Design review of a nanobody against ZapA

The target is the cell division protein ZapA from a Deltaproteobacteria bacterium.

Target sequence: MATKKSVSVRILDQTFHMTTDASPERVDKIAEFLSKNLQQAIMKSKSGSPYQAAILAALNITEKYFDAIEKQGELKSRVTEKSKKILGLLESAGSPAKHP

Starting nanobody, numbered sequentially along the chain: DVQLVESGGGLVQPGGSLRLSCAASGDVSSIIIMGWYRQAPGKQRELVATIDRGGITYYADSVKGRFTISRDNAKNTVYLQMNSLRPEDTAVYYCNAVTLNRSGTFNKYWGQGTLVTVSS

Folding the sequences together gives this model.
């Protein structure tokens, strides 16, 4: 069983405390990714509101999530097509044409 | 308030390198993010790179792998190292800083801009 533990995560200049069973490496990766998206949202936002900046960051992250799902589907399709092509080449090599 | 002064712009050949500096003064303890925008003639200002106080960076896709933002906290200065420069990098580069006040509101400050021209 994974044991949940209390960790501190720094995002921008703020520290958050959370309970998680994620590895320290994964927590750092999540914090870094979120911090990059928050920086972008703050810089592009015309509002001085941290709440509105957080919503914009969440929207951008959600878009990246759906883009990742779409790209995963495209990758699966390309692997399938290459597998079919390779199988076809192997079948042709094992049953060569007898006539010119 | 925060004052920002850019330097390091100039004329450079394609493939060359240039380092921009931005020195911050005034209420520097409230700065949470510093960064660079650029504006090419006839185009909208675009975000290039940012760095927060903890050193986490962001880069626009057009400059990833070529540009590096860094900071010297002792001097309250950020740098933009620009390598493998291309003609499309020609722009006025603006330093930017974001502060967070005690009421929880962000404020943005801008430098005067420094011209970078990449041309034969």
């Amino acid at each position: 069983m994974a044991t949940k533990k209390s960790v501190s995560v720094r995002i921008l200049d703020q520290t958050f405390h959370m309970t998680t069973d994620a590895s320290p490496e994964r927590v750092d990766k999540i914090a870094e990714f979120l911090s990059k998206n928050l920086q972008q949202a703050i810089m592009k936002s015309k509002s001085g509101s941290p709440y509105q900046a957080a919503i914009l960051a969440a929207l951008n992250i959600t878009e990246k999530y759906f883009d990742a799902i779409e790209k995963q589907g495209e990758l699966k399709s390309r692997v399938t097509e290459k597998s079919k092509k390779i199988l076809g080449l192997l079948e042709s090599a094992g049953s060569p044409a007898k006539h010119p | 308030d925060v004052q920002l002064v850019e330097s390091g712009g100039g004329l450079v050949q394609p493939g060359g390198s240039l380092r921009l500096s931005c020195a911050a003064s005034g209420d520097v303890s409230s700065i949470i993010i510093m960064g660079w925008y650029r504006q090419a003639p006839g185009k909208q200002r675009e975000l290039v790179a940012t760095i927060d106080r903890g050193g986490i960076t962001y880069y626009a896709d057009s400059v990833k792998g070529r540009f590096t933002i860094s900071r010297d906290n002792a001097k309250n200065t950020v740098y933009l190292q620009m390598n493998s420069l291309r003609p499309e990098d020609t722009a006025v580069y603006y330093c930017n800083a974001v502060t967070l006040n005690r009421s929880g509101t962000f404020n943005k400050y801008w430098g005067q801009g420094t011209l970078v021209t990449v041309s034969s």

All structures and binding changes described here were computed from modelled interfaces, not measured.

In the first trial, F106L, engagement with the target was predicted to remain steady. The binder's Phe106, in CDR3, lay against target Ile42, Gly48, Ser49 and Pro50, with a backbone-to-backbone hydrogen bond to Gly48. Leucine kept everything except the Ser49 contact, suggesting that a nonpolar side chain could serve without a ring. The starting design remained the baseline.

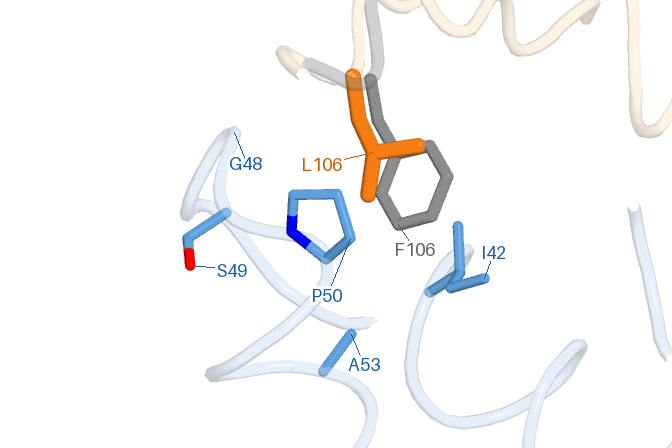
F106L near target Ile42, Gly48, Ser49 and Pro50, with the old side chain gray, the new one orange and target residues blue. Only one of the repeated predictions is pictured each time, with dashes for its possible hydrogen bonds; the description keeps to bonds found in a majority of the models.

The next trial paired I56V with G104F, and the computed effect on binding was unfavorable. In CDR2, valine retained contact with target Ser35 and Lys36 and a backbone hydrogen bond to Gln39, but no longer reached Glu32. In CDR3, phenylalanine rested on target Pro50, which glycine had only grazed. This trial alone could not assign blame.

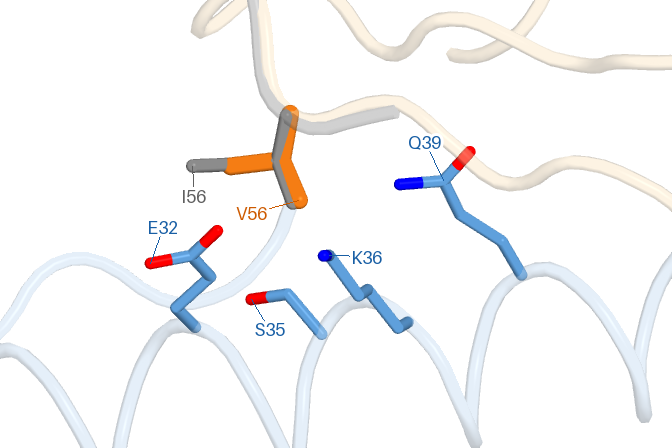
I56V beside target Glu32, Ser35, Lys36 and Gln39.

F106D weakened predicted binding. Aspartate hydrogen-bonded to the target's Gly48 backbone and touched Ser47, but gave up the packing against Ile42 and Pro50. The binder's Lys108 also lost its hydrogen bond to the target's Met43 backbone. A short, charged side chain was probably a poor cover for this nonpolar patch.

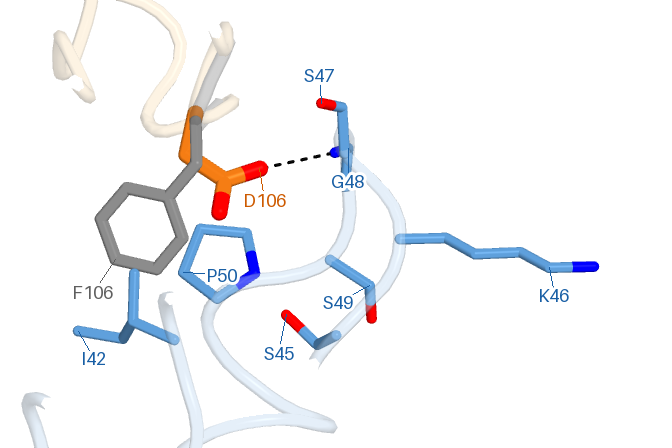
F106D with target Ile42 and the stretch from Ser45 to Pro50.

With G104I, the target was expected to find the binder a looser partner. Isoleucine, like glycine, only skimmed target Gly48 and Pro50, so the contacts did not explain the loss. CDR3 may depend on glycine here for a backbone shape that other residues adopt less easily.

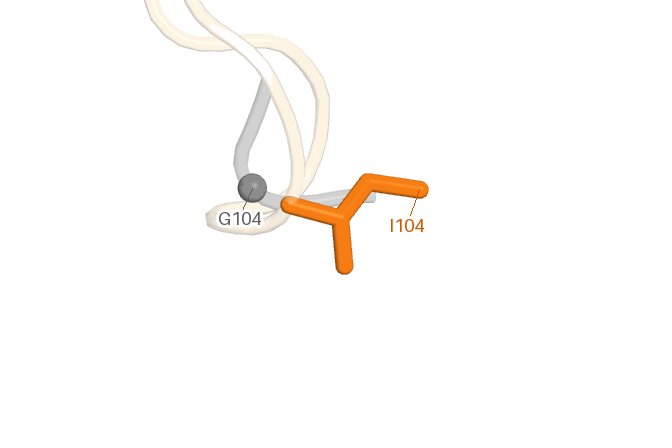
G104I, with no target residue close enough to be drawn.

T50M was predicted to reduce affinity relative to the baseline. Thr50, in CDR2, had hydrogen-bonded to target Gln39 and pressed against Met43, whereas methionine merely leaned on Gln39. The binder's Tyr37 lost its hydrogen bond to the Met43 backbone, and its Leu47 and Ile33 lost contact with Met43 and Ile42, respectively. New contacts from binder Lys108 and Trp110 did not compensate. The longer side chain, lacking a hydroxyl, seemingly unsettled the fit around Met43.

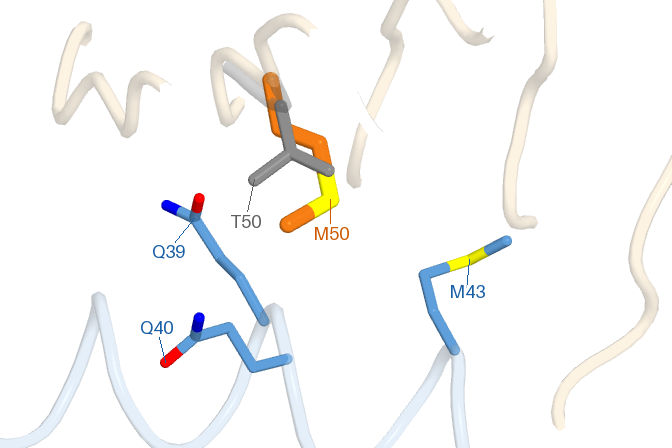
T50M beside target Gln39, Gln40 and Met43.

V98F made the binder far inferior to the baseline in predicted binding. Val98, in CDR3, had nestled against Ile42 and Met43 on the target's helix. The variant could not be placed reliably on the target, so there were no new contacts to inspect. A large ring plausibly fitted less well than compact valine.

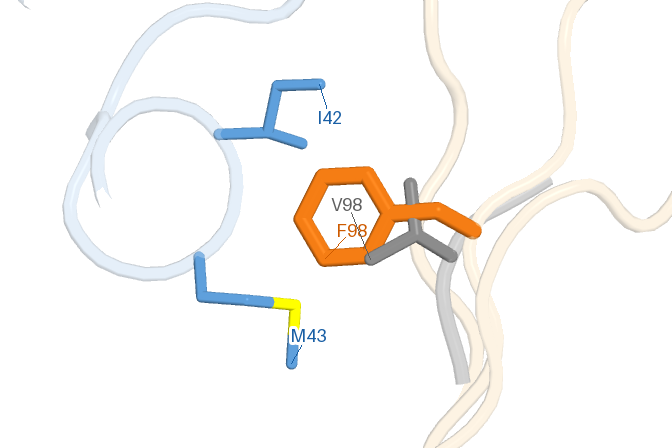
V98F next to target Ile42 and Met43.

With I31R and I56V together, engagement was modelled as about the same. Neither residue at CDR1 position 31 held a lasting contact with the target, and Val56 again gave up only target Glu32. That pointed to G104F as the likelier cause of the second trial's loss, in line with G104I.

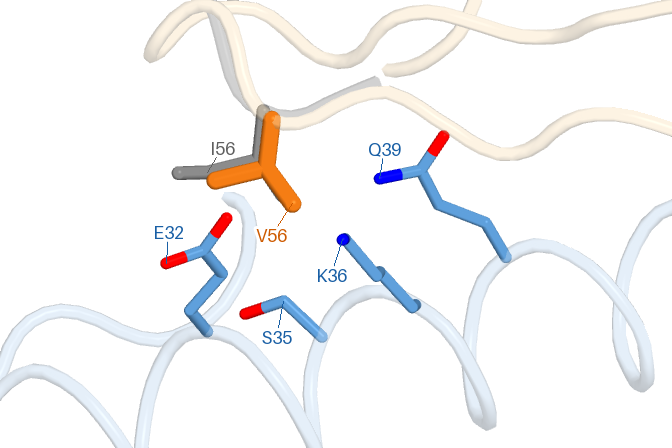
I56V alongside target Glu32, Ser35, Lys36 and Gln39.

For V98D, the computed effect was strongly unfavorable. Again no dependable arrangement of the complex emerged. Aspartate is close to valine in size, so bulk was an unlikely cause. More probably, placing a charge against the target's nonpolar Ile42 and Met43 was too costly.

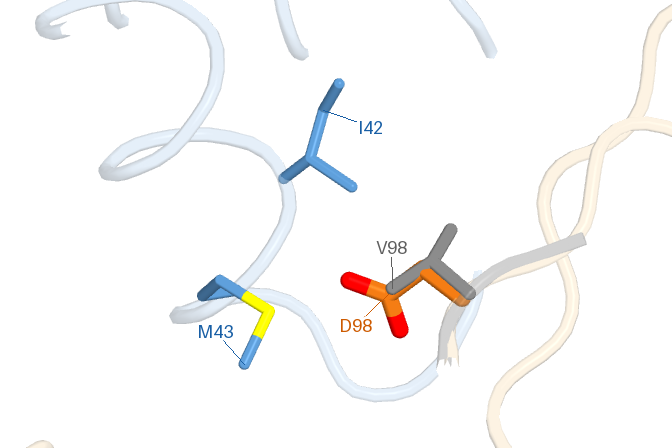
V98D next to target Ile42 and Met43.

I56L with Y58W left predicted binding essentially unchanged. Leucine reproduced isoleucine's contacts along the target helix, and tryptophan, also in CDR2, preserved tyrosine's packing and hydrogen bond with target Gln40. Binder Leu47 gained contact with target Lys44, while binder Val98 slipped off Met43. Both substitutions offered much the same chemistry as before.

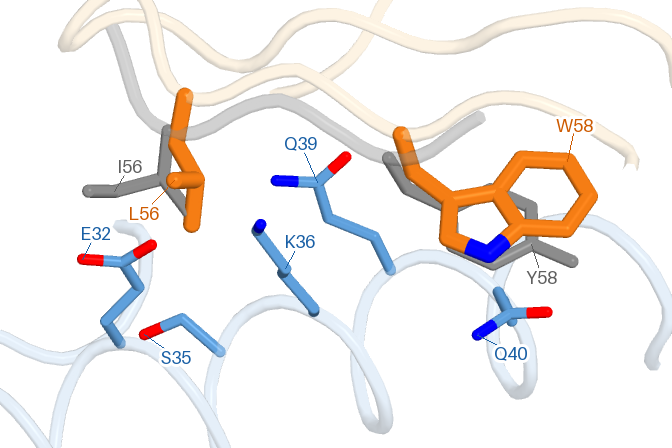
I56L and Y58W along target Glu32, Ser35, Lys36, Gln39 and Gln40.

Given I33T, the binder was expected to hold the target more loosely. Ile33, in CDR1, had touched target Gln39 and Ile42, but the smaller, more polar threonine reached only Gln39. Binder Leu47 and Val98 also lost contact with target Met43, and a Lys36 contact on the target passed from binder Ile56 to Tyr58. Ile33 appeared to support the nonpolar center of the interface.

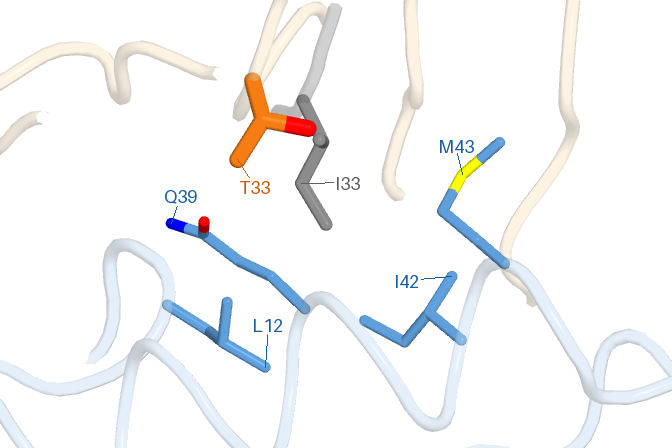
I33T among target Leu12, Gln39, Ile42 and Met43.

I32F combined with I56S was predicted to lower affinity. In CDR1, phenylalanine left target Asp13, which isoleucine had touched, and only brushed Ile42. Ser56 kept the backbone hydrogen bond to target Gln39 but shed the packing against Glu32, Ser35 and Lys36. The binder's Asp52 also lost its hydrogen bond to Gln39. Either substitution could have been responsible.

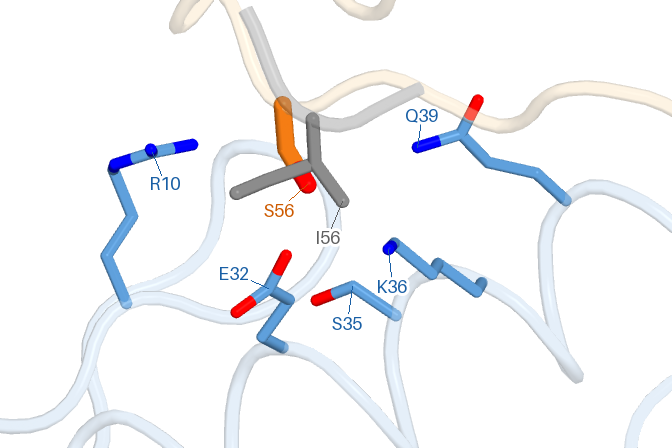
I56S with target Arg10, Glu32, Ser35, Lys36 and Gln39.

G54N made the binder superior to the baseline in predicted binding. Gly54, in CDR2, had made no persistent contact, whereas asparagine hydrogen-bonded to the backbone of target Leu12, in a loop just after a strand. Its amide probably added an anchor without sacrificing one, and asparagine often tolerates backbone shapes typical of glycine. This design became the baseline.

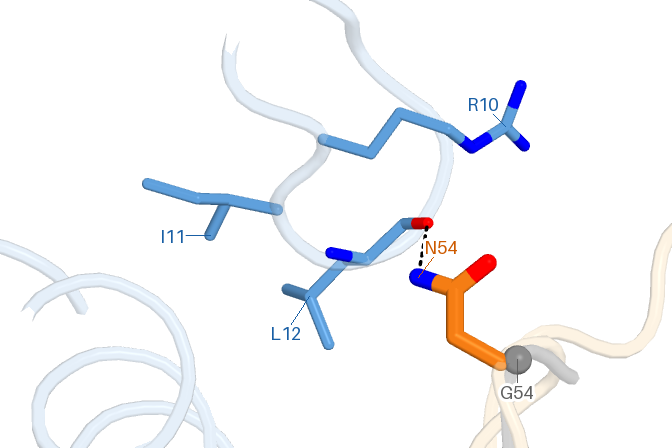
G54N beside target Arg10, Ile11 and Leu12.

The L100D variant's engagement with the target likely stayed level. Leu100, in CDR3, had lain only just within reach of target Asp13 and Pro50. Aspartate put a negative charge near Asp13, while the binder's Arg53 gained contact with that residue. Water at this edge of the interface may have softened the repulsion.

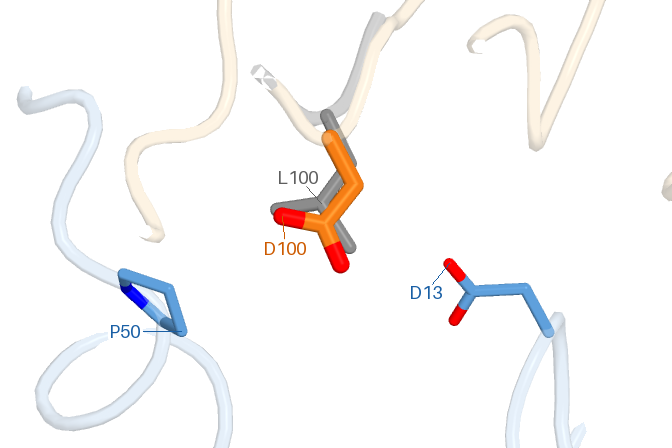
L100D near target Asp13 and Pro50.

I33L was computed to be neutral for binding. In the new baseline, Ile33 touched target Leu12, Gln39, Ile42 and Met43, and leucine kept all but Leu12. Taken with I33T, this suggested that size and nonpolar character mattered more than the exact branching.

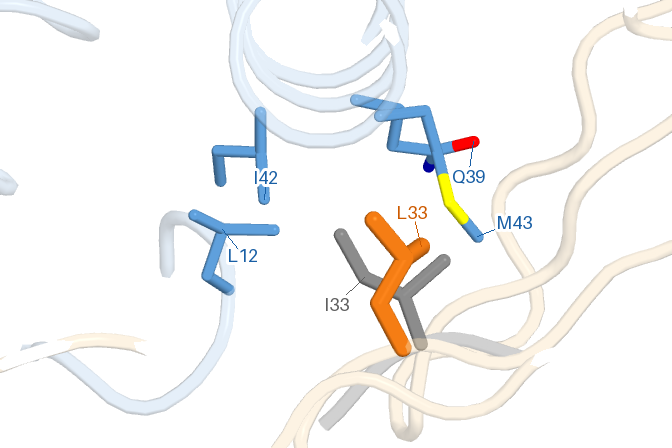
I33L among target Leu12, Gln39, Ile42 and Met43.

Y58N strengthened predicted binding. Tyrosine had engaged target Gln40. Asparagine instead rested against Lys36 and hydrogen-bonded both to that residue's backbone and to Gln39. A short amide, able to donate and accept hydrogen bonds, seemingly suited this polar stretch of helix better than either aromatic residue. Y58N joined G54N in the baseline.

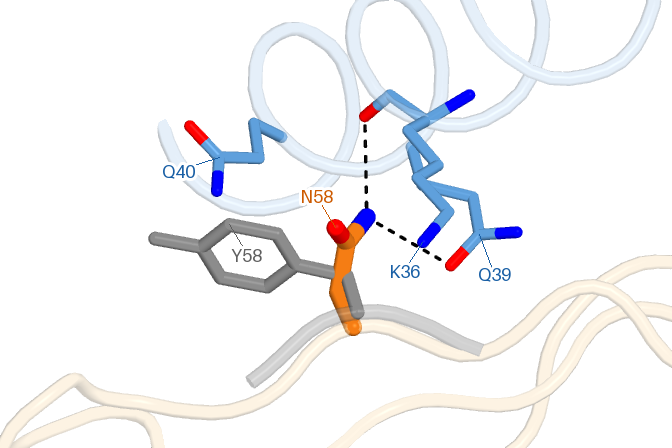
Y58N beside target Lys36, Gln39 and Gln40.

With V98Y and F106L, the target was expected to find the binder a weaker partner. Tyr98 still touched target Ile42 and Met43, and Leu106 again dropped only Ser49. However, binder Ile33 and Tyr37 lost their hold on Met43, including Tyr37's hydrogen bond, although binder Leu100 gained contact with target Pro50. Since F106L alone had been neutral on the starting design, the likelier cause was the ring at position 98 displacing its neighbors.

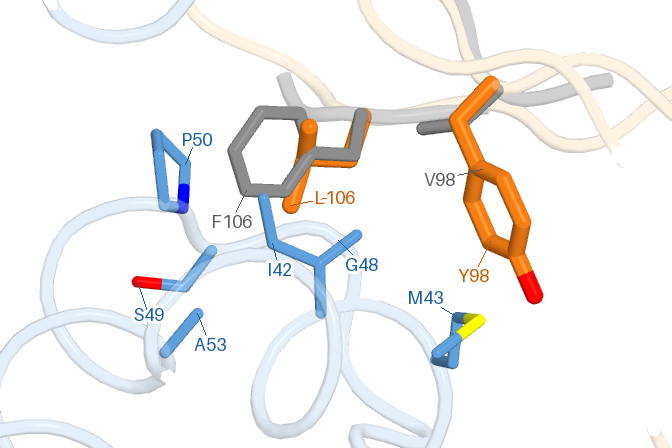
V98Y and F106L with target Ile42, Met43, Gly48, Ser49 and Pro50.

T105R together with F106Y was predicted to enhance affinity. In CDR3, arginine lay against target Gly48 as threonine had. Tyrosine kept the packing with target Ile42, Gly48 and Pro50 and the backbone hydrogen bond to Gly48, but lost Ser49. These contacts did not account for the gain, and neither substitution was tested alone. Both were carried into the baseline.

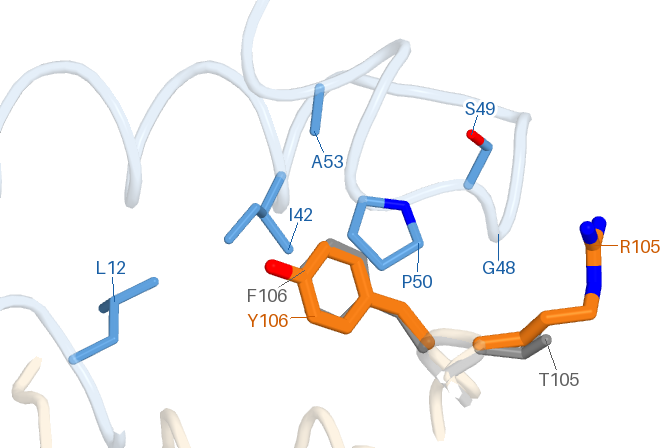
T105R and F106Y near target Leu12, Ile42, Gly48, Ser49 and Pro50.

R53G left the binder on par with the baseline in predicted binding. Arg53, in CDR2, had formed a salt bridge with target Asp13 in the starting design, but by now scarcely reached it, which probably explained why its removal cost so little. Glycine made no stable contact, while binder Arg105 gained a hydrogen bond to the target's Ser47 backbone. The substitution was not kept.

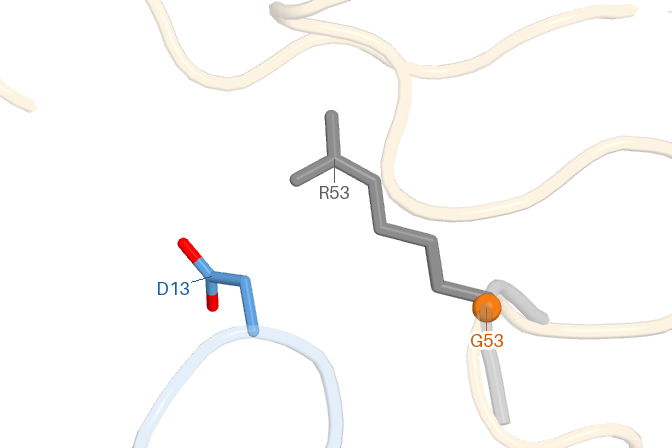
R53G near target Asp13.

The best design overall carried G54N, Y58N, T105R and F106Y. It was predicted to bind far better than the starting nanobody, with moderate confidence in the modelled interface.

Final sequence: DVQLVESGGGLVQPGGSLRLSCAASGDVSSIIIMGWYRQAPGKQRELVATIDRNGITNYADSVKGRFTISRDNAKNTVYLQMNSLRPEDTAVYYCNAVTLNRSGRYNKYWGQGTLVTVSS

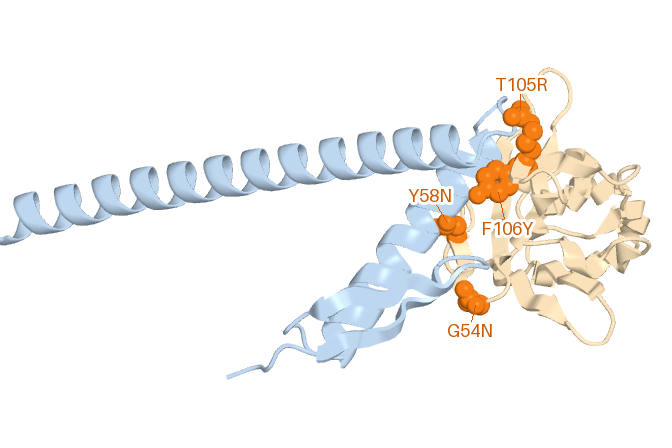
The final complex, with the target pale blue, the binder pale orange and the side chains that differ from the start as orange spheres.

Taken together, the predictions favored a close nonpolar fit around the target's Ile42 and Met43, with compact valine at binder position 98 and isoleucine or leucine at 33. Binder Tyr37, Leu47, Thr50 and Lys108 completed the surround of Met43, with Tyr37 and Lys108 hydrogen-bonding to its backbone. The target's Ile42, Gly48 and Pro50 patch suited a sizeable, mostly nonpolar residue at binder position 106, and the best design had tyrosine there beside Arg105.

On the polar side, the predictions favored short hydrogen-bonding side chains. Target Gln39 was the hub, engaged by the binder's Thr50, Asp52 and Asn58 and by the backbone at 56, where isoleucine, leucine and valine all appeared acceptable. Binder Asn58 also bonded to the target's Lys36 backbone, and binder Asn54 reached target Arg10 and the Leu12 backbone in the final model.

The predictions argued against aspartate at binder positions 98 and 106, aromatic rings at 98, methionine at 50, threonine at 33 and bulky replacements for Gly104. Binder positions 31, 53 and 100 appeared to contribute little and tolerated the substitutions tried.